# Fitting a nanobody to a mixed surface on PTPN20

How does a binder cover hydrophobic side chains when positively charged ones stand right beside them? Burying the first kind is favorable, while stripping water from the second is costly unless polar partners replace it. One site on human tyrosine-protein phosphatase non-receptor type 20 (PTPN20) poses this problem, with both kinds on helices next to an exposed strand. All structures and outcomes here are predictions from a model, and none has been checked by experiment.

Target sequence: IMQEFMALELKNLPGEFNSGNQPSNREKNRYRDILPYDSTRVPLGKSKDYINASYIRIVNCGEEYFYIATQGPLLSTIDDFWQMVLENNSNVIAMITREIEGGIIKCYHYWPISLKKPLELKHFRVFLENYQILQYFIIRMFQVVEKSTGTSHSVKQLQFTKWPDHGTPASADSFIKYIRYARKSHLTGPMVVHCSAGIGRTGVFLCVDVVFCAIVKNCSFNIMDIVAQMREQRSGMVQTKEQYHFCYDIVLEV

Starting nanobody: QVQLQESGGGLVQPGGSLRLSCAASGFTFSSYRMSWVRQAPGEGREWVSGISSSGGSTDYADSVKGRFTIARDNVKNTLYLLMDSLKSDDTAVYYCAKEGSWTLDSLPYYFDSWGQGTQVTVSS

Modelled complex:
């Protein structure tokens, strides 16, 4: 396991970060050094505008699993985030962070706060239709209305609330159920997955989701290969050796 | 048929105490994790507390930790919630909920059966 992670860390991947490094886009990045590759970044609208988000396609046993890996939205990027979700027809958002952890802001509160008042954005109105607070995650059902057309989309957000401030969850069971709930909730578009930077916990989620899909289909899988595919499409996916080890720990529990 | 019947709710003053009970039938009670879930008017449902099938492991939402105690009696097939130091924010309908069986290839039903609920009102 450790040797596999070191091999992934030493691999020299060609790719450019010109869009994320443009002066006009620097304020759109939560972390200046965590950027999408130009070739796989998610474009916004006709002008192909910038958001810190990457398309991720993982192939295993002839099946393709499609995701958007992205940072936790900033106050200045909330409109862009919802535009991305709508333009890609995504119906699931997996959020693997609390808004504030250890006194540090990890992600802005980008959704409507209550059932009574919608979130008013430039081009969209987002309604919170229902929510359930569970032991390990929160389920939120949104209706997103595009103001110009009146077209509406249903989006389910699943916020995992029990990732510890340090390390990885002690209980794999809660995270397993969370991932499977997200997969079973998927209907359209790429699954949008984020934490704070969109590479660490997000990488673990993607890896384990693909592995569980393979197990259910009685198909082979290789964790190193899955992580290698992700890293080709968004730099640094599965950020630490502890997170990489956790991918194996989760699979062995099944 | 799974049946869950809550009782023990009522009107209580802030700082008061209540004991909720949930009579279970129609399934092997001792084989399943059980939870209490509450819902205040106009709000979503909120998990309050859970207990393992044997009763050896318990957990609580931060909002009630230190004030509420979950327990079960696997001989009487009854789930309990002891509520102390009650606050106005605890006003809700309280439901007894059964966790469903789960496998990798099925939809995880966090709770597959619910009672009708018992009203708890905390006001002066």
């Amino acid at each position: 396991i450790m040797q596999e992670f070191m091999a992934l860390e030493l691999k020299n991947l060609p790719g450019e970060f010109n869009s994320g490094n443009q002066p006009s886009n620097r304020e759109k990045n939560r972390y200046r050094d965590i950027l999408p590759y130009d070739s796989t970044r998610v474009p916004l609208g006709k002008s192909k505008d910038y958001i810190n988000a990457s398309y991720i396609r993982i192939v295993n046993c002839g099946e393709e699993y499609f995701y958007i890996a992205t940072q936790g939205p900033l106050l200045s990027t909330i409109d862009d985030f919802w535009q991305m979700v709508l333009e890609n027809n995504s119906n699931v958002i997996a959020m693997i962070t609390r808004e504030i952890e250890g006194g540090i802001i990890k992600c802005y509160h980008y959704w409507p706060i209550s059932l009574k008042k919608p979130l008013e954005l430039k081009h969209f109105r987002v309604f919170l239709e229902n929510y359930q607070i569970l032991q390990y995650f929160i389920i939120r059902m949104f209706q997103v209305v595009e103001k110009s057309t009146g077209t509406s989309h249903s989006v389910k957000q699943l916020q995992f609330t029990k990732w510890p401030d340090h390390g990885t969850p002690a209980s794999a069971d809660s995270f397993i159920k969370y991932i499977r709930y997200a997969r079973k909730s998927h209907l359209t578009g790429p699954m949008v997955v984020h934490c704070s930077a969109g590479i660490g916990r997000t990488g673990v989620f993607l890896c384990v989701d693909v592995v569980f899909c393979a197990i259910v289909k009685n198909c082979s899988f290789n964790i190193m290969d899955i992580v290698a595919q992700m890293r080709e499409q968004r730099s640094g996916m599965v950020q630490t050796k502890e997170q990489y080890h956790f991918c194996y720990d989760i699979v062995l529990e099944v | 048929q799974v049946q869950l019947q809550e009782s023990g709710g009522g009107l209580v003053q802030p700082g008061g105490s209540l004991r909720l009970s949930c009579a279970a039938s129609g399934f092997t009670f001792s084989s399943y994790r059980m939870s209490w879930v509450r819902q205040a008017p106009g709000e979503g449902r909120e998990w309050v507390s859970g207990i393992s099938s044997s009763g050896g492991s318990t957990d609580y939402a931060d909002s009630v930790k230190g004030r509420f105690t979950i327990a079960r009696d696997n001989v009487k097939n009854t789930l309990y919630l002891l509520m102390d130091s009650l606050k106005s924010d605890d006003t809700a309908v309280y439901y007894c909920a059964k966790e469903g069986s789960w496998t990798l290839d099925s939809l995880p039903y966090y709770f597959d059966s619910w009672g009708q609920g018992t009203q708890v009102t905390v006001s002066s």

Residues are numbered sequentially along each chain, without an antibody numbering scheme. Each mutant is built from and compared with the template, the best design so far.

At the start, the nanobody's framework residues R45 and W47 pair backbone to backbone with the target strand carrying Y131 and I133. Its third binding loop, CDR3, reaches the target's basic K177, R180 and K184 and a hydrophobic patch formed by F212, I215, V216 and V254.

## CDR3 along the helices

The first mutant combines S101→R and L104→F. S101 has no lasting contact with the target, whereas L104 lies against R180, F212, I215 and V254 and hydrogen-bonds to R180 through its backbone. The mutant ranks about level with the template and is set aside. R101 finds no partner, and F104 trades I215 for V216 and loses the hydrogen bond. The patch seems to accept either hydrophobic shape.

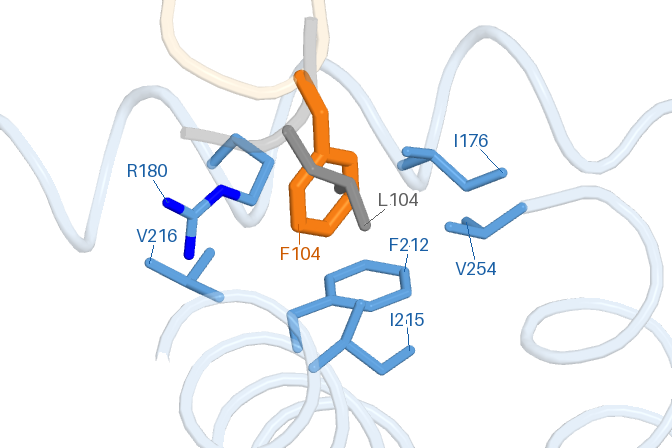
L104→F is shown with the old side chain in gray, the new one in orange and target residues, including R180, F212 and V216, in blue. Each close-up shows one of several predicted models, with close polar atoms joined by dashes; the text counts only contacts that most of the models share.

Next come D105→Y and L107→Y. D105 touches the target's V216 and makes a backbone hydrogen bond to K184, against which L107 also rests. By the score, little changes, and the template stands. Y105 keeps only V216, while Y107 hydrogen-bonds to R180 and K184 and reaches R183. The binder's W102 and P108 lose some packing, which may offset those gains.

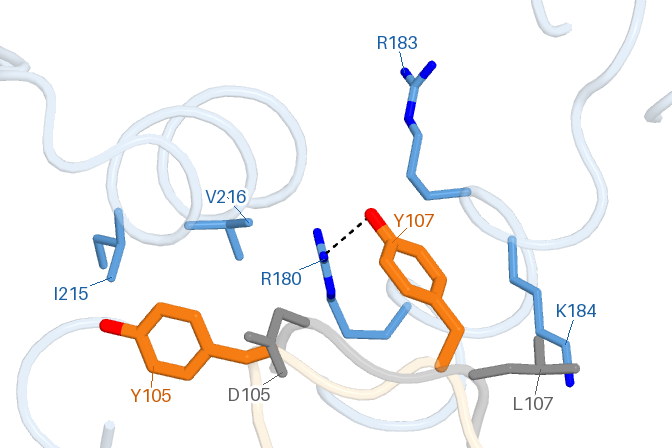
L107→Y and D105→Y appear with target residues R180, R183, K184, I215 and V216.

Another mutant joins Y109→D to S101→R and L104→F. Of the old residues, only L104 holds the target steadily, at R180 and the hydrophobic patch. This design ranks higher, and all three substitutions enter the template. D109 forms a salt bridge with the target's K184, F104 covers the patch, and the backbones of L107 and P108 hydrogen-bond to K184. Since the other two substitutions were neutral as a pair, Y109→D appears to make the difference, plausibly by bringing negative charge to a basic surface.

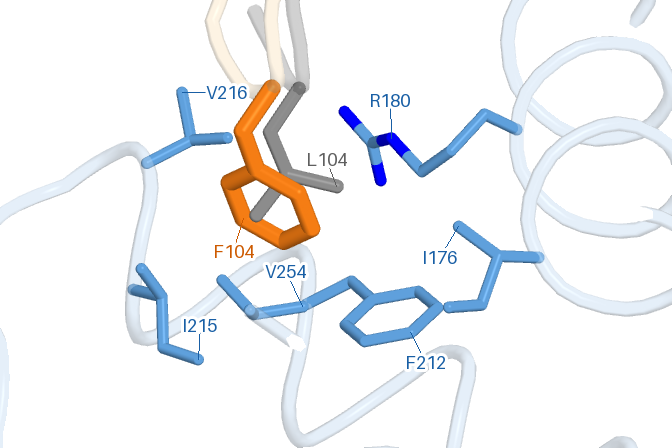
L104→F is drawn among target residues I176, R180, F212, I215, V216 and V254.

## The hydrophobic patch and its rim

F104→M puts a flexible chain in place of the ring lying on the target's F212, I215, V216 and V254. The model finds binding about as likely as before, so phenylalanine stays. M104 retains all of those contacts except V216, suggesting that the patch does not require an aromatic ring.

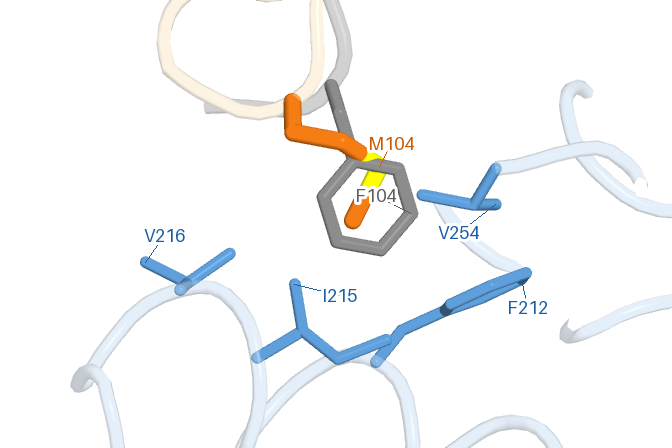
F104→M is shown against target residues F212, I215, V216 and V254.

D105→E lengthens an acidic side chain that now only grazes the target's V216. The result is slightly superior by the score and becomes the template. E105 has no stable partner in this structure, so the contacts leave the small gain unexplained.

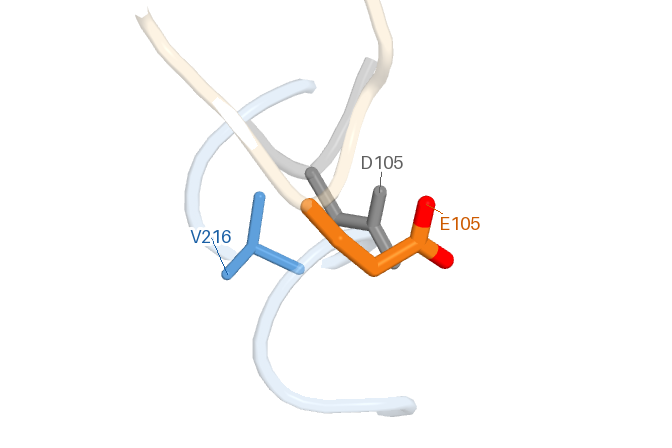
D105→E appears beside the target's V216.

With E105→Y, that unpartnered glutamate gives way to an aromatic ring. The ranking hardly moves, and E105 is kept. Y105 settles against the target's I215 and V216, while the binder's L107 stops packing against K184. The gain and loss may cancel.

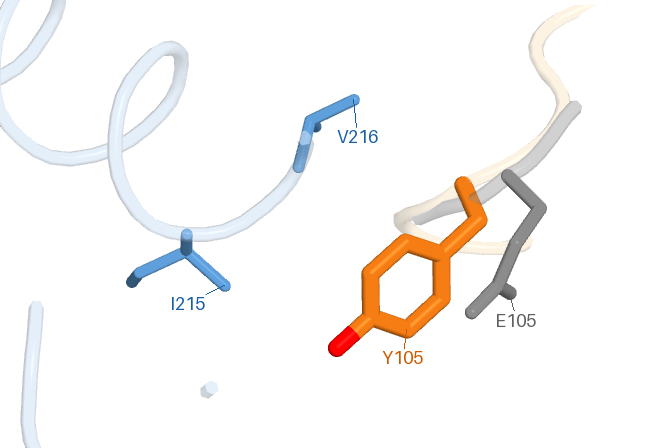
E105→Y is drawn with target residues I215 and V216.

E105→W replaces the same free glutamate with a still larger ring. This mutant is on a par with the template and is not adopted. W105 touches the target's V216, and the binder's Y110 gains a backbone hydrogen bond to Y181. Perhaps the rim of the patch is too exposed to reward extra bulk.

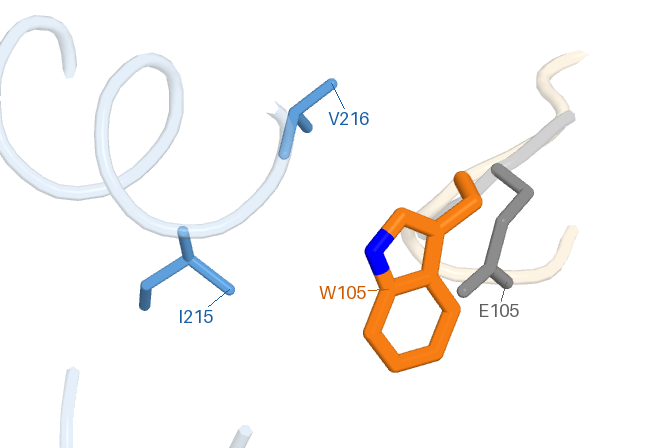
E105→W is shown near target residues I215 and V216.

## The Q135 loop and the helical face

D59→S, in CDR2, is paired with F104→L. D59 hydrogen-bonds to the target's Q135, and F104 in this template contacts R180 and the whole hydrophobic patch. The pair ranks about the same, leaving the template unchanged. S59 still bonds to Q135, and L104 keeps most of the packing but loses V254 and a backbone bond to R180. Q135 apparently accepts an uncharged polar partner.

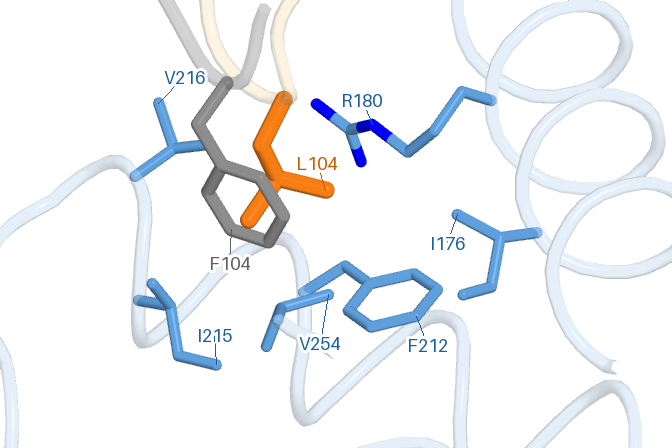
F104→L appears among target residues including R180, F212, I215 and V216.

The next mutant carries F104→L, E105→Y and L107→Y. Beforehand, F104 covers the patch, E105 is free, and L107 lies along the target's R180 and K184. Predicted binding is essentially unchanged, and none of the three is carried forward. L104 stays on the patch, Y105 meets V216, and Y107 hydrogen-bonds to R180. The binder's R33 also gains a salt bridge to the target's D173. These polar contacts may only repay the cost of displacing water.

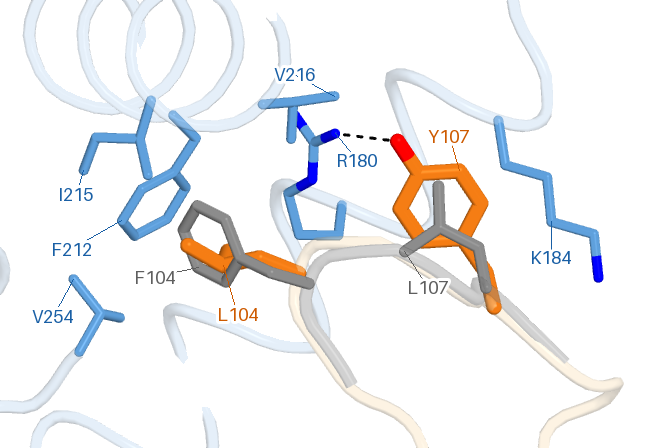
F104→L and L107→Y are drawn with target residues including R180, K184 and F212.

F104→L is then combined with S106→D. F104 rests on R180 and the patch, while S106 makes no persistent contact. By the model, this mutant is more likely to bind, and it becomes the template. L104 keeps the phenylalanine's contacts except V216, which the binder's E105 takes over, and Y110 gains a backbone bond to the target's Y181. D106 has no steady partner, but it might help through longer-range attraction to the basic helix. Leucine brought no gain in the previous two mutants, which hints at D106, although neither substitution is tested alone.

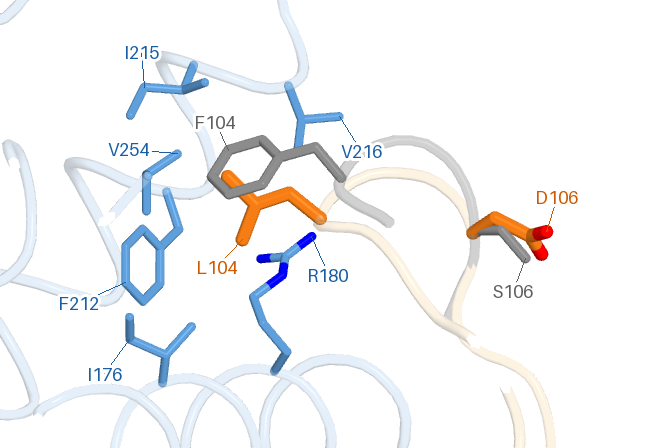
F104→L and S106→D are shown with target residues including R180, F212, I215 and V254.

## The rim and the flanks of CDR3

E105→Y and D106→E alter neighbors, the first touching the target's V216 and the second unengaged. Their mutant roughly ties with the template, which is retained. Y105 also touches V216, and E106 remains free. If charge matters at position 106, either acid may be able to supply it.

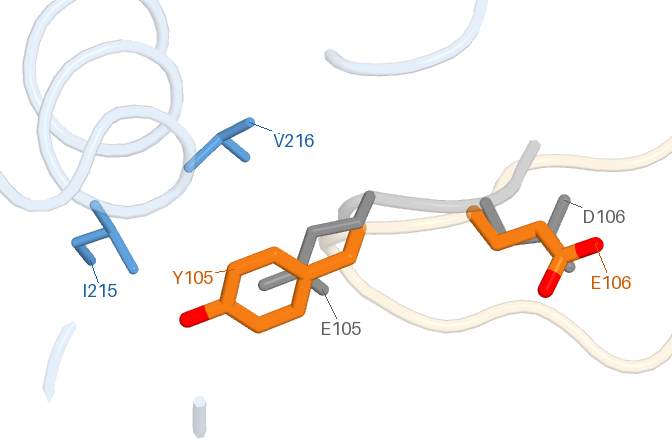
E105→Y and D106→E appear with target residues I215 and V216.

G100→A and R101→S change residues without a regular target contact, and they come with E105→Y at the V216 contact. No real difference in rank emerges, so the template stays. A100 and S101 are likewise unengaged, and Y105 rests on V216. The arginine acquired earlier therefore looks dispensable.

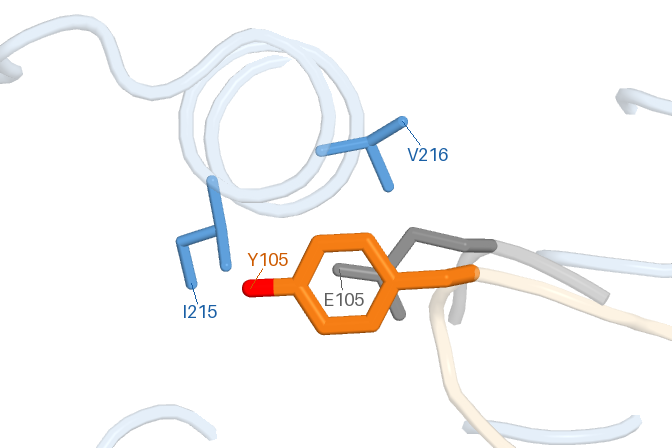
E105→Y is shown beside the target's I215 and V216.

Another combination is E105→Y, D106→S and Y110→W. E105 touches V216 and D106 is free, while Y110 nestles among the target's L134, F137, K177 and Y181, with a backbone bond to Y181. The mutant is inferior by the score and is dropped. Y105 keeps V216 and S106 stays free, but W110 loses Y181 and meets Y136. The binder's E99 loses its salt bridge to K177, R33 its hydrogen bond to Q135, and L104 its contact with I215, although D109 regains its bridge to K184. The bulkier tryptophan may displace the loop, but removing the charge at 106 could also contribute.

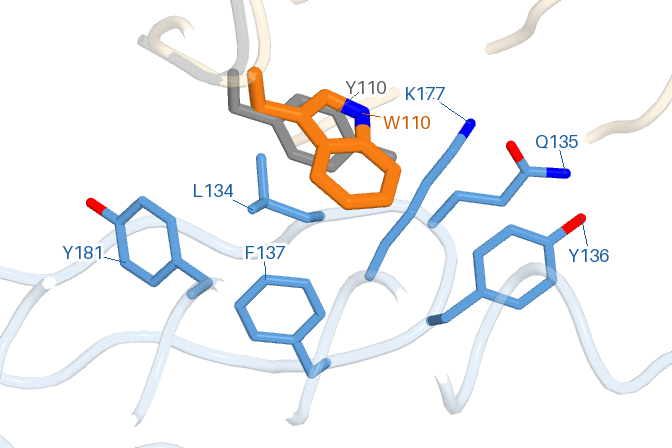
Y110→W is drawn among target residues L134, Q135, Y136, F137, K177 and Y181.

E105→Y is also tried with D109→E. E105 lies on the target's V216, and D109 in this template only brushes Y181 and K184. The mutant ranks alongside the template and does not replace it. Y105 keeps V216, and the longer E109 forms a salt bridge with K184. This suggests that negative charge in this region matters more than a particular ion pair.

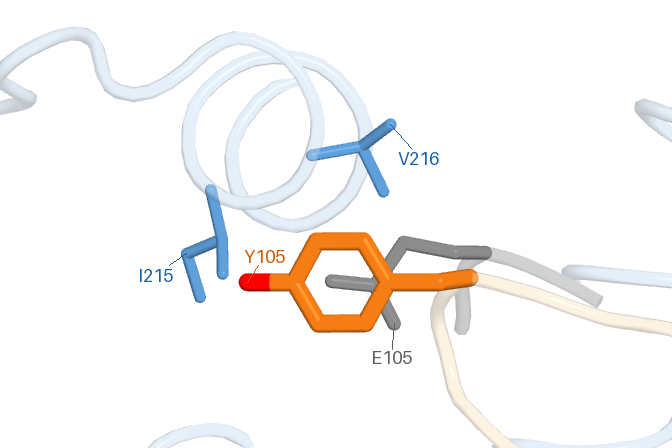
E105→Y appears next to target residues I215 and V216.

## The whole interface

The best design is the template produced by F104→L with S106→D, and it ranks far higher than the starting nanobody. With leucine restored at 104, its net substitutions are S101→R, D105→E, S106→D and Y109→D.

Final sequence: QVQLQESGGGLVQPGGSLRLSCAASGFTFSSYRMSWVRQAPGEGREWVSGISSSGGSTDYADSVKGRFTIARDNVKNTLYLLMDSLKSDDTAVYYCAKEGRWTLEDLPDYFDSWGQGTQVTVSS

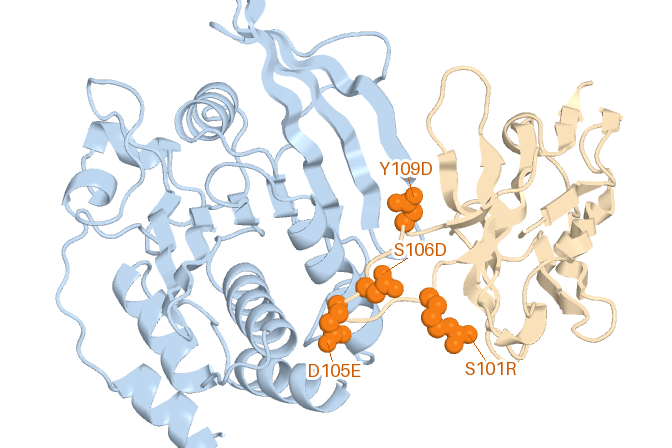
The final complex shows the target in pale blue and the binder in pale orange, with side chains that differ from the start as orange spheres.

The predictions favor a binder that pairs with the target's strand through framework residues R45 and W47 and lays CDR3 across the helices, with E99 and W102 against K177. These binder positions are never varied, so their importance is inferred from contacts. Position 104 suits a sizeable hydrophobic side chain, with leucine, phenylalanine and methionine all accommodated. Leucine suffices at 107 along the target's R180 and K184, as does a small hydrogen-bonding residue at 59 for Q135.

Around these contacts, the model prefers an acidic loop. The evidence is clearest at 109, less direct at 106, and slight for glutamate over aspartate at 105. Aromatic rings at 105 or 107 bring no predicted benefit, even when they add contacts. The predictions favor keeping tyrosine at 110 against the target's Y181, and avoiding the combination of tryptophan there with loss of the acid at 106.